Client: My target is a bacterial SRPBCC family protein: MKVQKMIEIKAIPEKIWPYLIVPEKVLQWCITYKRFEYAGDQHRGVGTPLYIEEQAGVGLTKMQFKVTEWEENARLALQMVSGTSYKSYRQELPLEPIQSGSRFTFMEEIILPYGIFGKLIGLLAERMSSATVDKMFLKLRTLVEA

The starting design is a 64-residue minibinder: MTEEEARETLARSRESAIAILARQERRARETGEKGLTDEEFDAGAITISEMREAAEFLKRLAAQ

How does it sit?

Consultant: All structures and binding outcomes here are computed, and none is measured. Two binder helices and their connecting loop cover a largely hydrophobic target helix. The first touches target Leu120, Leu123, Leu124 and Arg127; the second reaches target Ile121, Leu124, Ala125, Met128 and Ala131. Binder Gln24 and Glu25 make polar contacts with target Arg127.

Client: Can the binder replacements Phe41His/Ile48Met/Arg52Glu be regarded as beneficial?

Consultant: No, they are predicted to be detrimental, so the start stands. His41 hydrogen-bonds to target Thr132 and the Met128 backbone, and Met48 packs more widely. However, position 41 loses target Ala131, and Glu52 trades a hydrogen bond to target Ser85 for contact with Tyr86. Those losses may outweigh the gains.

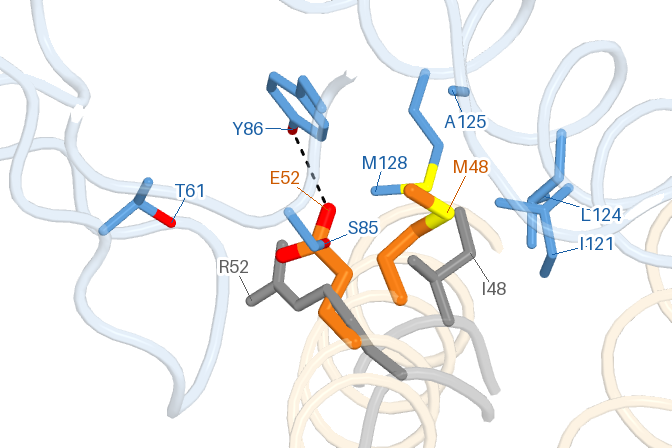
Ile48Met/Arg52Glu near target Ser85, Tyr86 and Met128, with old side chains gray, new ones orange and target residues blue. These views use one predicted model apiece and draw its polar contacts as dashes; some don't hold up in repeat predictions, and the text doesn't count them.

Client: Is binding impaired by Leu10Arg/Ala17Phe/Met51Leu?

Consultant: Yes, severely in the prediction, and no reliable pose emerges. Binder Ala17 lies against target Leu120, where a phenyl ring may not fit, though the other replacements could contribute.

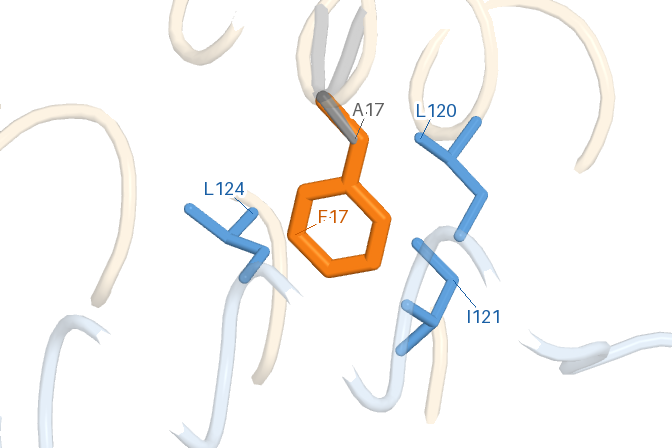
Ala17Phe overlaid on the earlier pose, near target Leu120 and Leu124.

Client: Predict the consequence of Arg14Ala/Phe41Pro/Ala45Gln.

Consultant: Probably much weaker engagement, with placement uncertain. The side chains covering target Leu120, Met128 and Ala131 shrink, and proline may disrupt the binder's second helix.

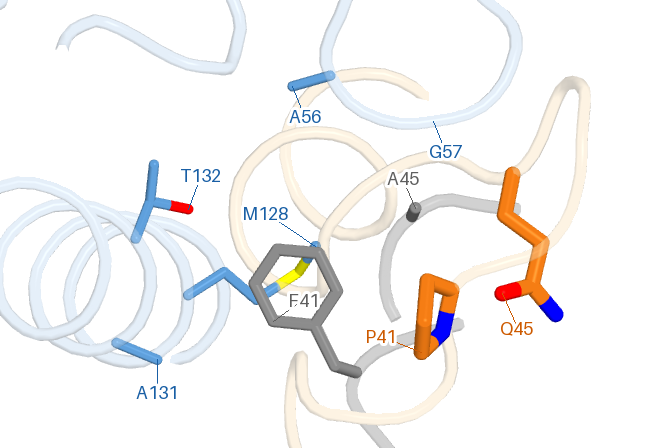
Ala45Gln/Phe41Pro overlaid on the earlier pose, near target Gly57 and Met128.

Client: Should Leu10Ala/Met51Arg be avoided?

Consultant: Yes, predicted binding drops sharply, leaving no dependable pose. Binder Leu10 has no stable target contact to lose, but Met51 rests on target Ile121, an unlikely partner for a charge.

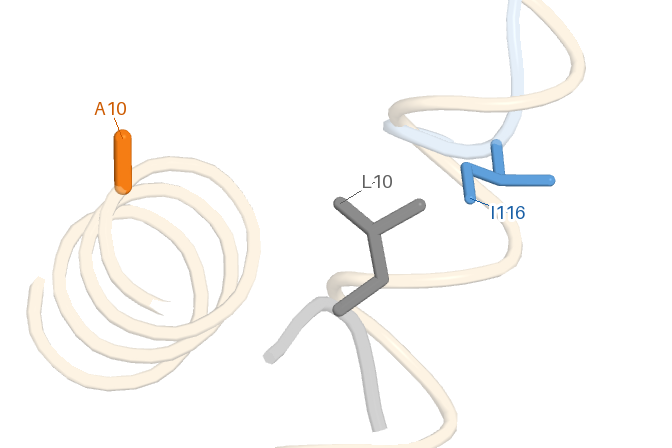
Leu10Ala overlaid on the earlier pose, near target Ile116.

Client: Does Leu10Met/Arg52Ile/Ala55Leu benefit engagement?

Consultant: Yes, it is predicted to help, and becomes the best design so far. Met10 reaches target Phe117, Ile52 meets Tyr114, and Leu55 touches both. Covering these rings with hydrophobic side chains plausibly repays the lost hydrogen bond to target Ser85 and contact with Ala131.

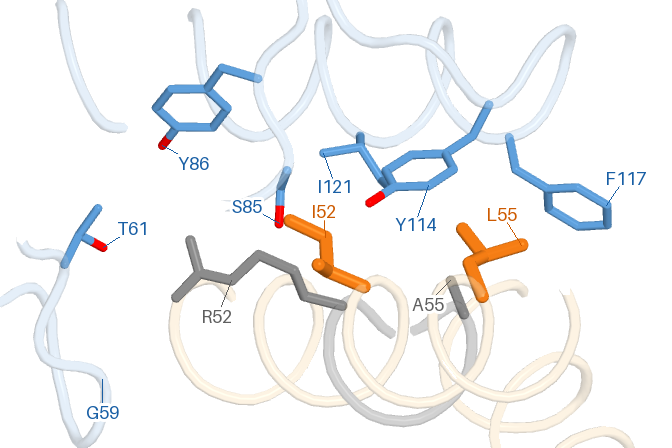
Arg52Ile/Ala55Leu near target Ser85, Tyr114 and Phe117.

Client: Does Arg14Val/Gly44Glu/Glu56Trp impair that design?

Consultant: Yes, greatly; the prediction finds no convincing pose. Tryptophan cannot reproduce binder Glu56's acidic group, which suits its hydrogen bond to target Tyr114. Valine shortens the reach toward target Leu120, and Glu44 puts charge near Leu124 and Met128. Any could matter.

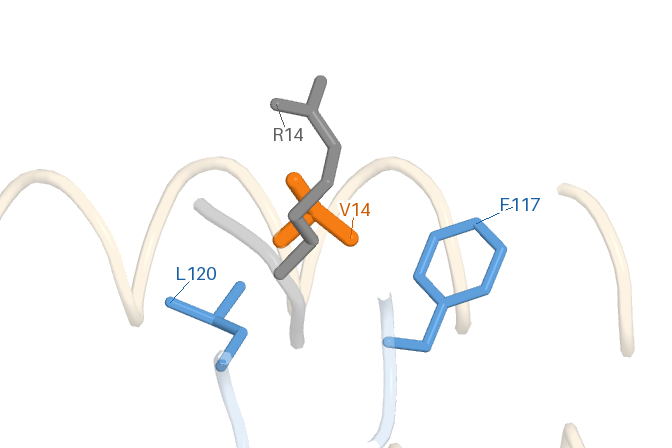
Arg14Val near target Phe117 and Leu120.

Client: What should follow from Leu21Trp/Gly44Ser/Met51Glu?

Consultant: Probably far weaker engagement, without a trustworthy pose. Tryptophan may crowd target Leu123 and Leu124, where binder Leu21 sits, while Glu51 offers a charge to hydrophobic target Ile121.

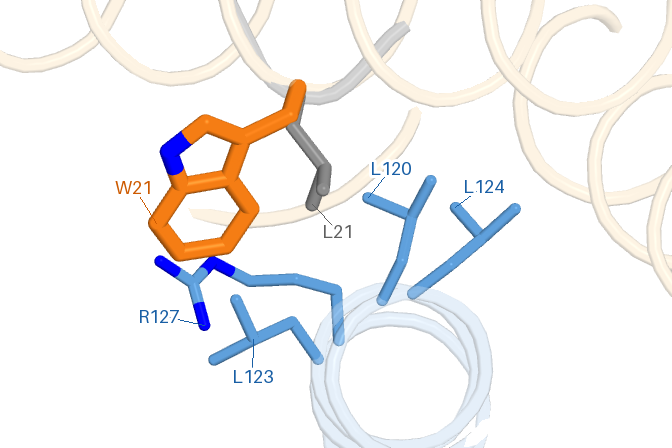
Leu21Trp overlaid on the earlier pose, near target Leu123 and Leu124.

Client: Should I avoid Leu21Val/Leu36Phe/Ala45Met?

Consultant: Yes, modelled binding falls steeply. Phe36 adds target Ala131 and Met45 settles against target Ala56 and Met128, but shorter Val21 loses Leu123. Binder Ile20 and Ile48 also let go of target Leu124 and Ile121, respectively, suggesting a loosened center.

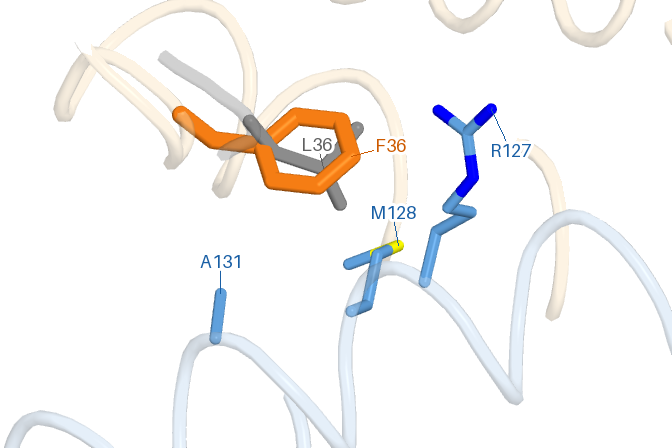
Leu36Phe near target Arg127, Met128 and Ala131.

Client: Can Met10Leu/Gln24His/Ala45Gln be considered beneficial?

Consultant: Yes, predicted binding improves, making this the best design so far. Leu10 keeps target Phe117, and His24 rests against target Arg127 where glutamine formed a hydrogen bond. Gln45 packs against target Gly57 and Met128, which alanine only grazed. That may fill a gap, though no replacement is isolated.

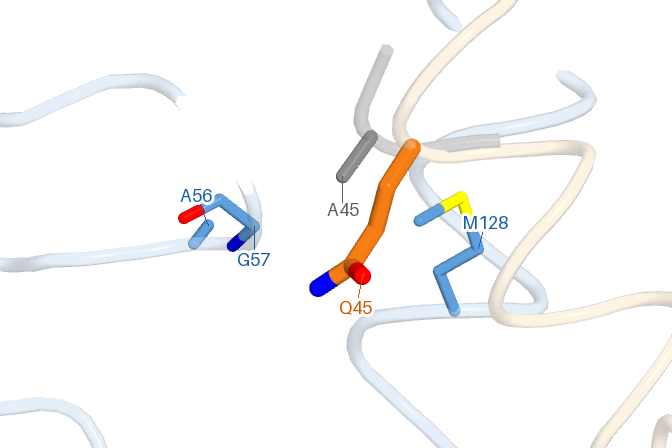
Ala45Gln near target Ala56, Gly57 and Met128.

Client: Is binding harmed by Leu10Ile/Leu36Tyr/Ser49Tyr?

Consultant: Yes, heavily, by prediction. Tyr36 retains leucine's partners and Tyr49 reaches target Gly59, but Ile10 loses Phe117. Binder Ile20 and His24 also leave target Leu124 and Arg127. New contacts along the second helix apparently cannot offset the first helix's losses.

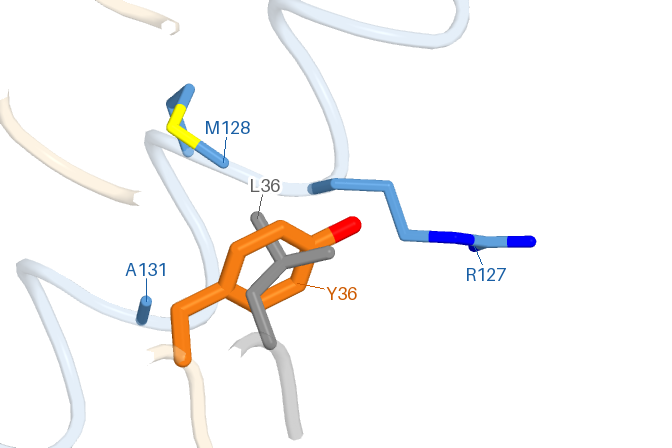
Leu36Tyr near target Arg127, Met128 and Ala131.

Client: Predict the effect of Leu10Tyr/His24Trp/Met51Tyr.

Consultant: Probably much weaker engagement. Trp24 and Tyr51 keep target Arg127 and Ile121, but Tyr10 loses Phe117, and binder Arg14, Leu36 and Ile48 each shed a contact. The larger rings may prevent close seating.

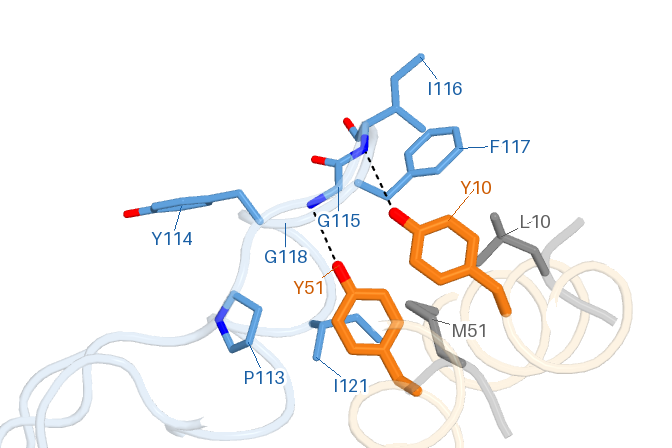
Met51Tyr/Leu10Tyr near target Tyr114, Phe117 and Ile121.

Client: Is Leu10Lys/Gln45Leu/Glu56Ala something to avoid?

Consultant: Yes, expected binding drops substantially. Lys10 and the binder's unchanged Leu55 both lose target Phe117, Ala56 gives up the hydrogen bond to target Tyr114, and Leu45 only brushes Met128. Both aromatic anchors seem less securely held.

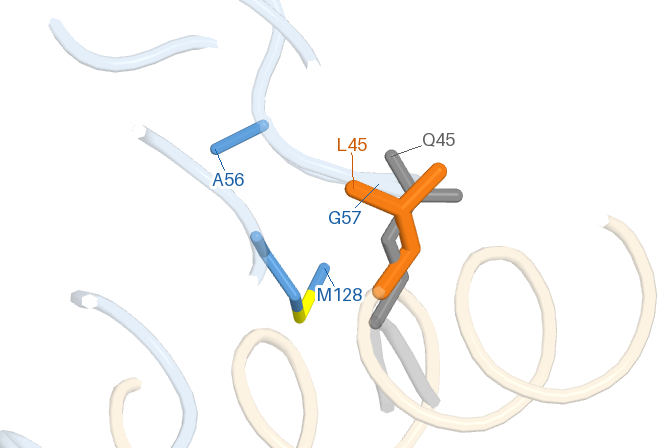
Gln45Leu near target Ala56, Gly57 and Met128.

Client: Would Arg14Val/Gln45Met be beneficial?

Consultant: No, it is predicted to be highly detrimental, with the pose unresolved. Binder Arg14 spans target Phe117 and Leu120, which valine may be too short to do. Gln45's fit against target Gly57 could also suffer.

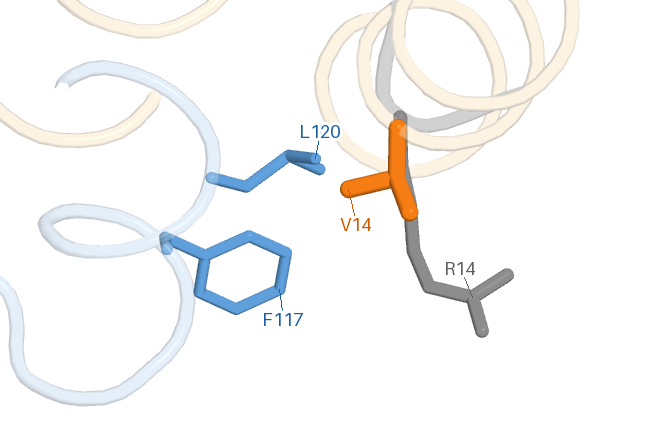
Arg14Val overlaid on the earlier pose, near target Phe117 and Leu120.

Client: Is binding impaired by Ile20Met/Leu21Ile/Leu55Trp?

Consultant: Yes, badly in the model, and the binder sits differently. Ile21 moves from target Leu123 and Leu124 to Ile116, Lys119 and Leu120, while Met20 and Trp55 hold no lasting contact. Shape seems to matter beyond hydrophobicity.

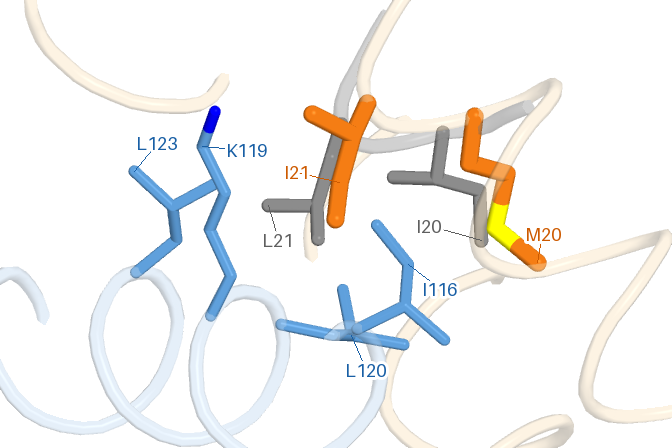
Leu21Ile/Ile20Met near target Ile116, Lys119 and Leu120, with the old binder overlaid on the new pose.

Client: What is the likely consequence of Leu21Tyr/Ile48Thr/Leu55Phe?

Consultant: Probably far weaker engagement, in a shifted pose. Tyr21 leaves target Leu124 for Ile116 and Lys119, Thr48 keeps only target Ile121, and Phe55 disengages. Losing isoleucine's broad hydrophobic contact may let the binder slide.

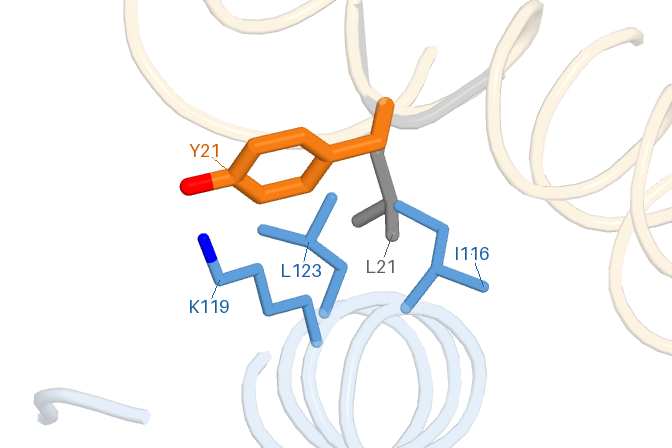
Leu21Tyr near target Ile116, Lys119 and Leu123, with the old binder overlaid on the new pose.

Client: Should Glu25Asp/Leu36Met/Gly44Ala be avoided?

Consultant: Yes, computed binding drops sharply and no pose is credible. Earlier contacts explain little, since these replacements are modest. Binder Gly44 skims target Leu124 and Met128, so perhaps even a methyl group crowds them.

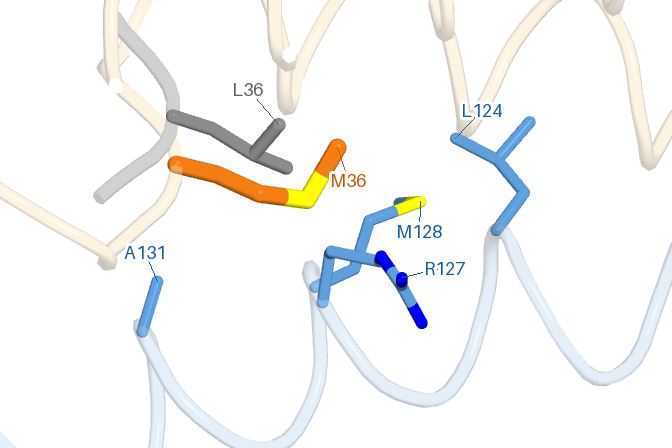
Leu36Met overlaid on the earlier pose, near target Arg127 and Met128.

Client: Can Ile18Leu/Asp38Asn/Gln45Asn be regarded as helpful?

Consultant: No, the prediction is far poorer, with no settled placement. Shorter Asn45 may miss target Gly57 and Met128, Leu18 reshapes the contact with target Leu120, and Asn38 removes a charge near target Lys135. The cause remains unclear.

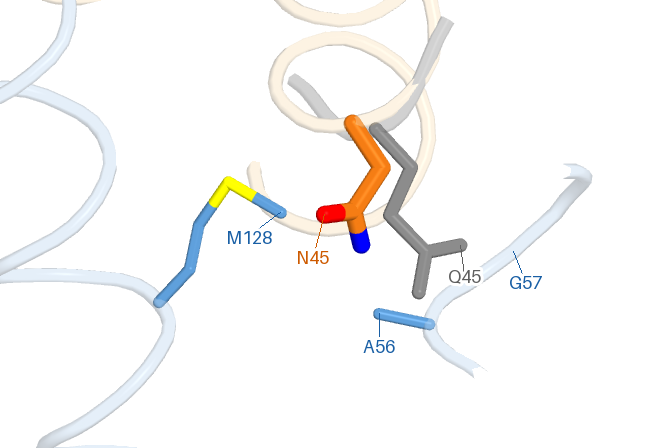
Gln45Asn overlaid on the earlier pose, near target Gly57 and Met128.

Client: Does Arg14Phe/Glu25Tyr impair binding?

Consultant: Not at all; predicted binding is enhanced, giving the best design so far. Phe14 retains target Phe117 and Leu120, offering them a hydrophobic ring without arginine's charge. Tyr25 lies against target Arg127, which Glu25 no longer steadily contacts, and aromatic rings often pair well with arginine. Either or both may help.

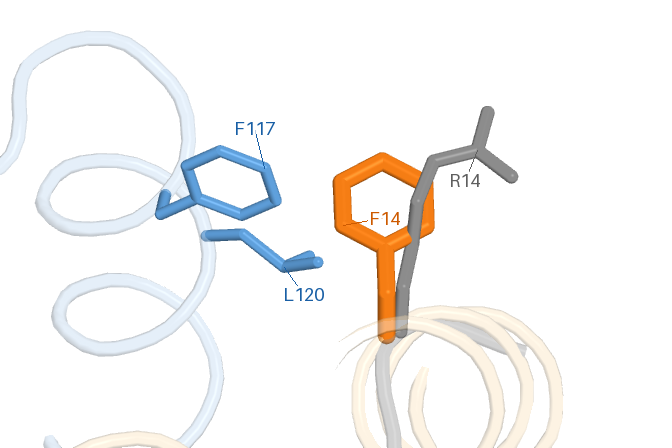
Arg14Phe near target Phe117 and Leu120.

Client: Predict the consequence of Ile18Leu/Leu55Phe.

Consultant: Probably much weaker engagement. Leu18 still touches target Leu120, and Phe55 keeps target Tyr114 and Phe117, but binder Leu10 loses Phe117. The added ring may disturb that cluster, though the contacts hardly explain so large a decline.

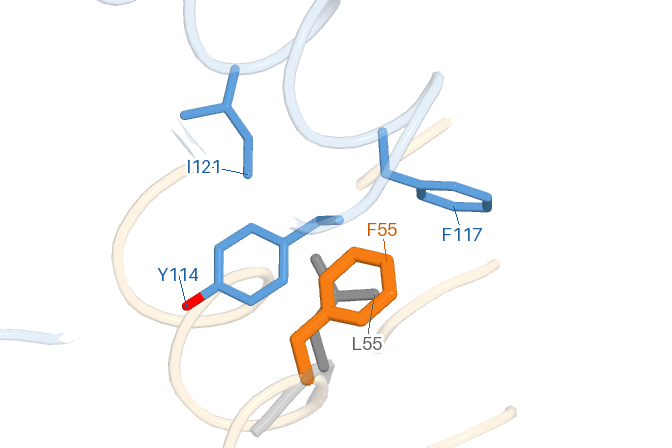
Leu55Phe near target Tyr114, Phe117 and Ile121.

Client: Which design is best overall?

Consultant: The one carrying Arg14Phe/Gln24His/Glu25Tyr/Ala45Gln/Arg52Ile/Ala55Leu relative to the start. Its predicted binding is far better, and its interface is confidently modelled: MTEEEARETLARSFESAIAILARHYRRARETGEKGLTDEEFDAGQITISEMIEALEFLKRLAAQ

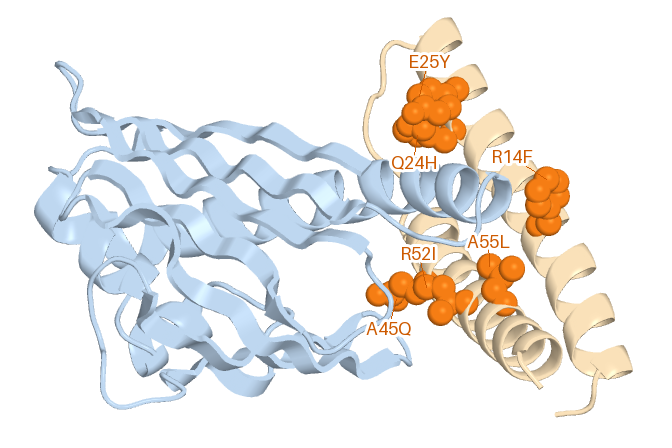
The whole final complex, target pale blue and binder pale orange, with side chains that differ from the start as orange spheres.

Client: What does this target want from a binder?

Consultant: The predictions favor close hydrophobic coverage of its helix. Binder Leu10, Phe14, Met51 and Leu55 surround target Phe117. Binder Ala17, Ile18, Ile20, Leu21 and Ile48 cover the stretch from target Leu120 to Ala125, while binder Leu36, Phe41 and Gln45 meet target Met128. At the edges, they favor rings at binder positions 24 and 25 against target Arg127, and a hydrogen-bonding partner such as binder Glu56 for target Tyr114.

They disfavor designs that shorten binder position 14, enlarge Gly44, replace Leu21 or Met51, or put aromatics at position 55. Because replacements come in groups, these are patterns, and no single one is proven responsible. Extra peripheral contacts are not predicted to help when the central packing loosens.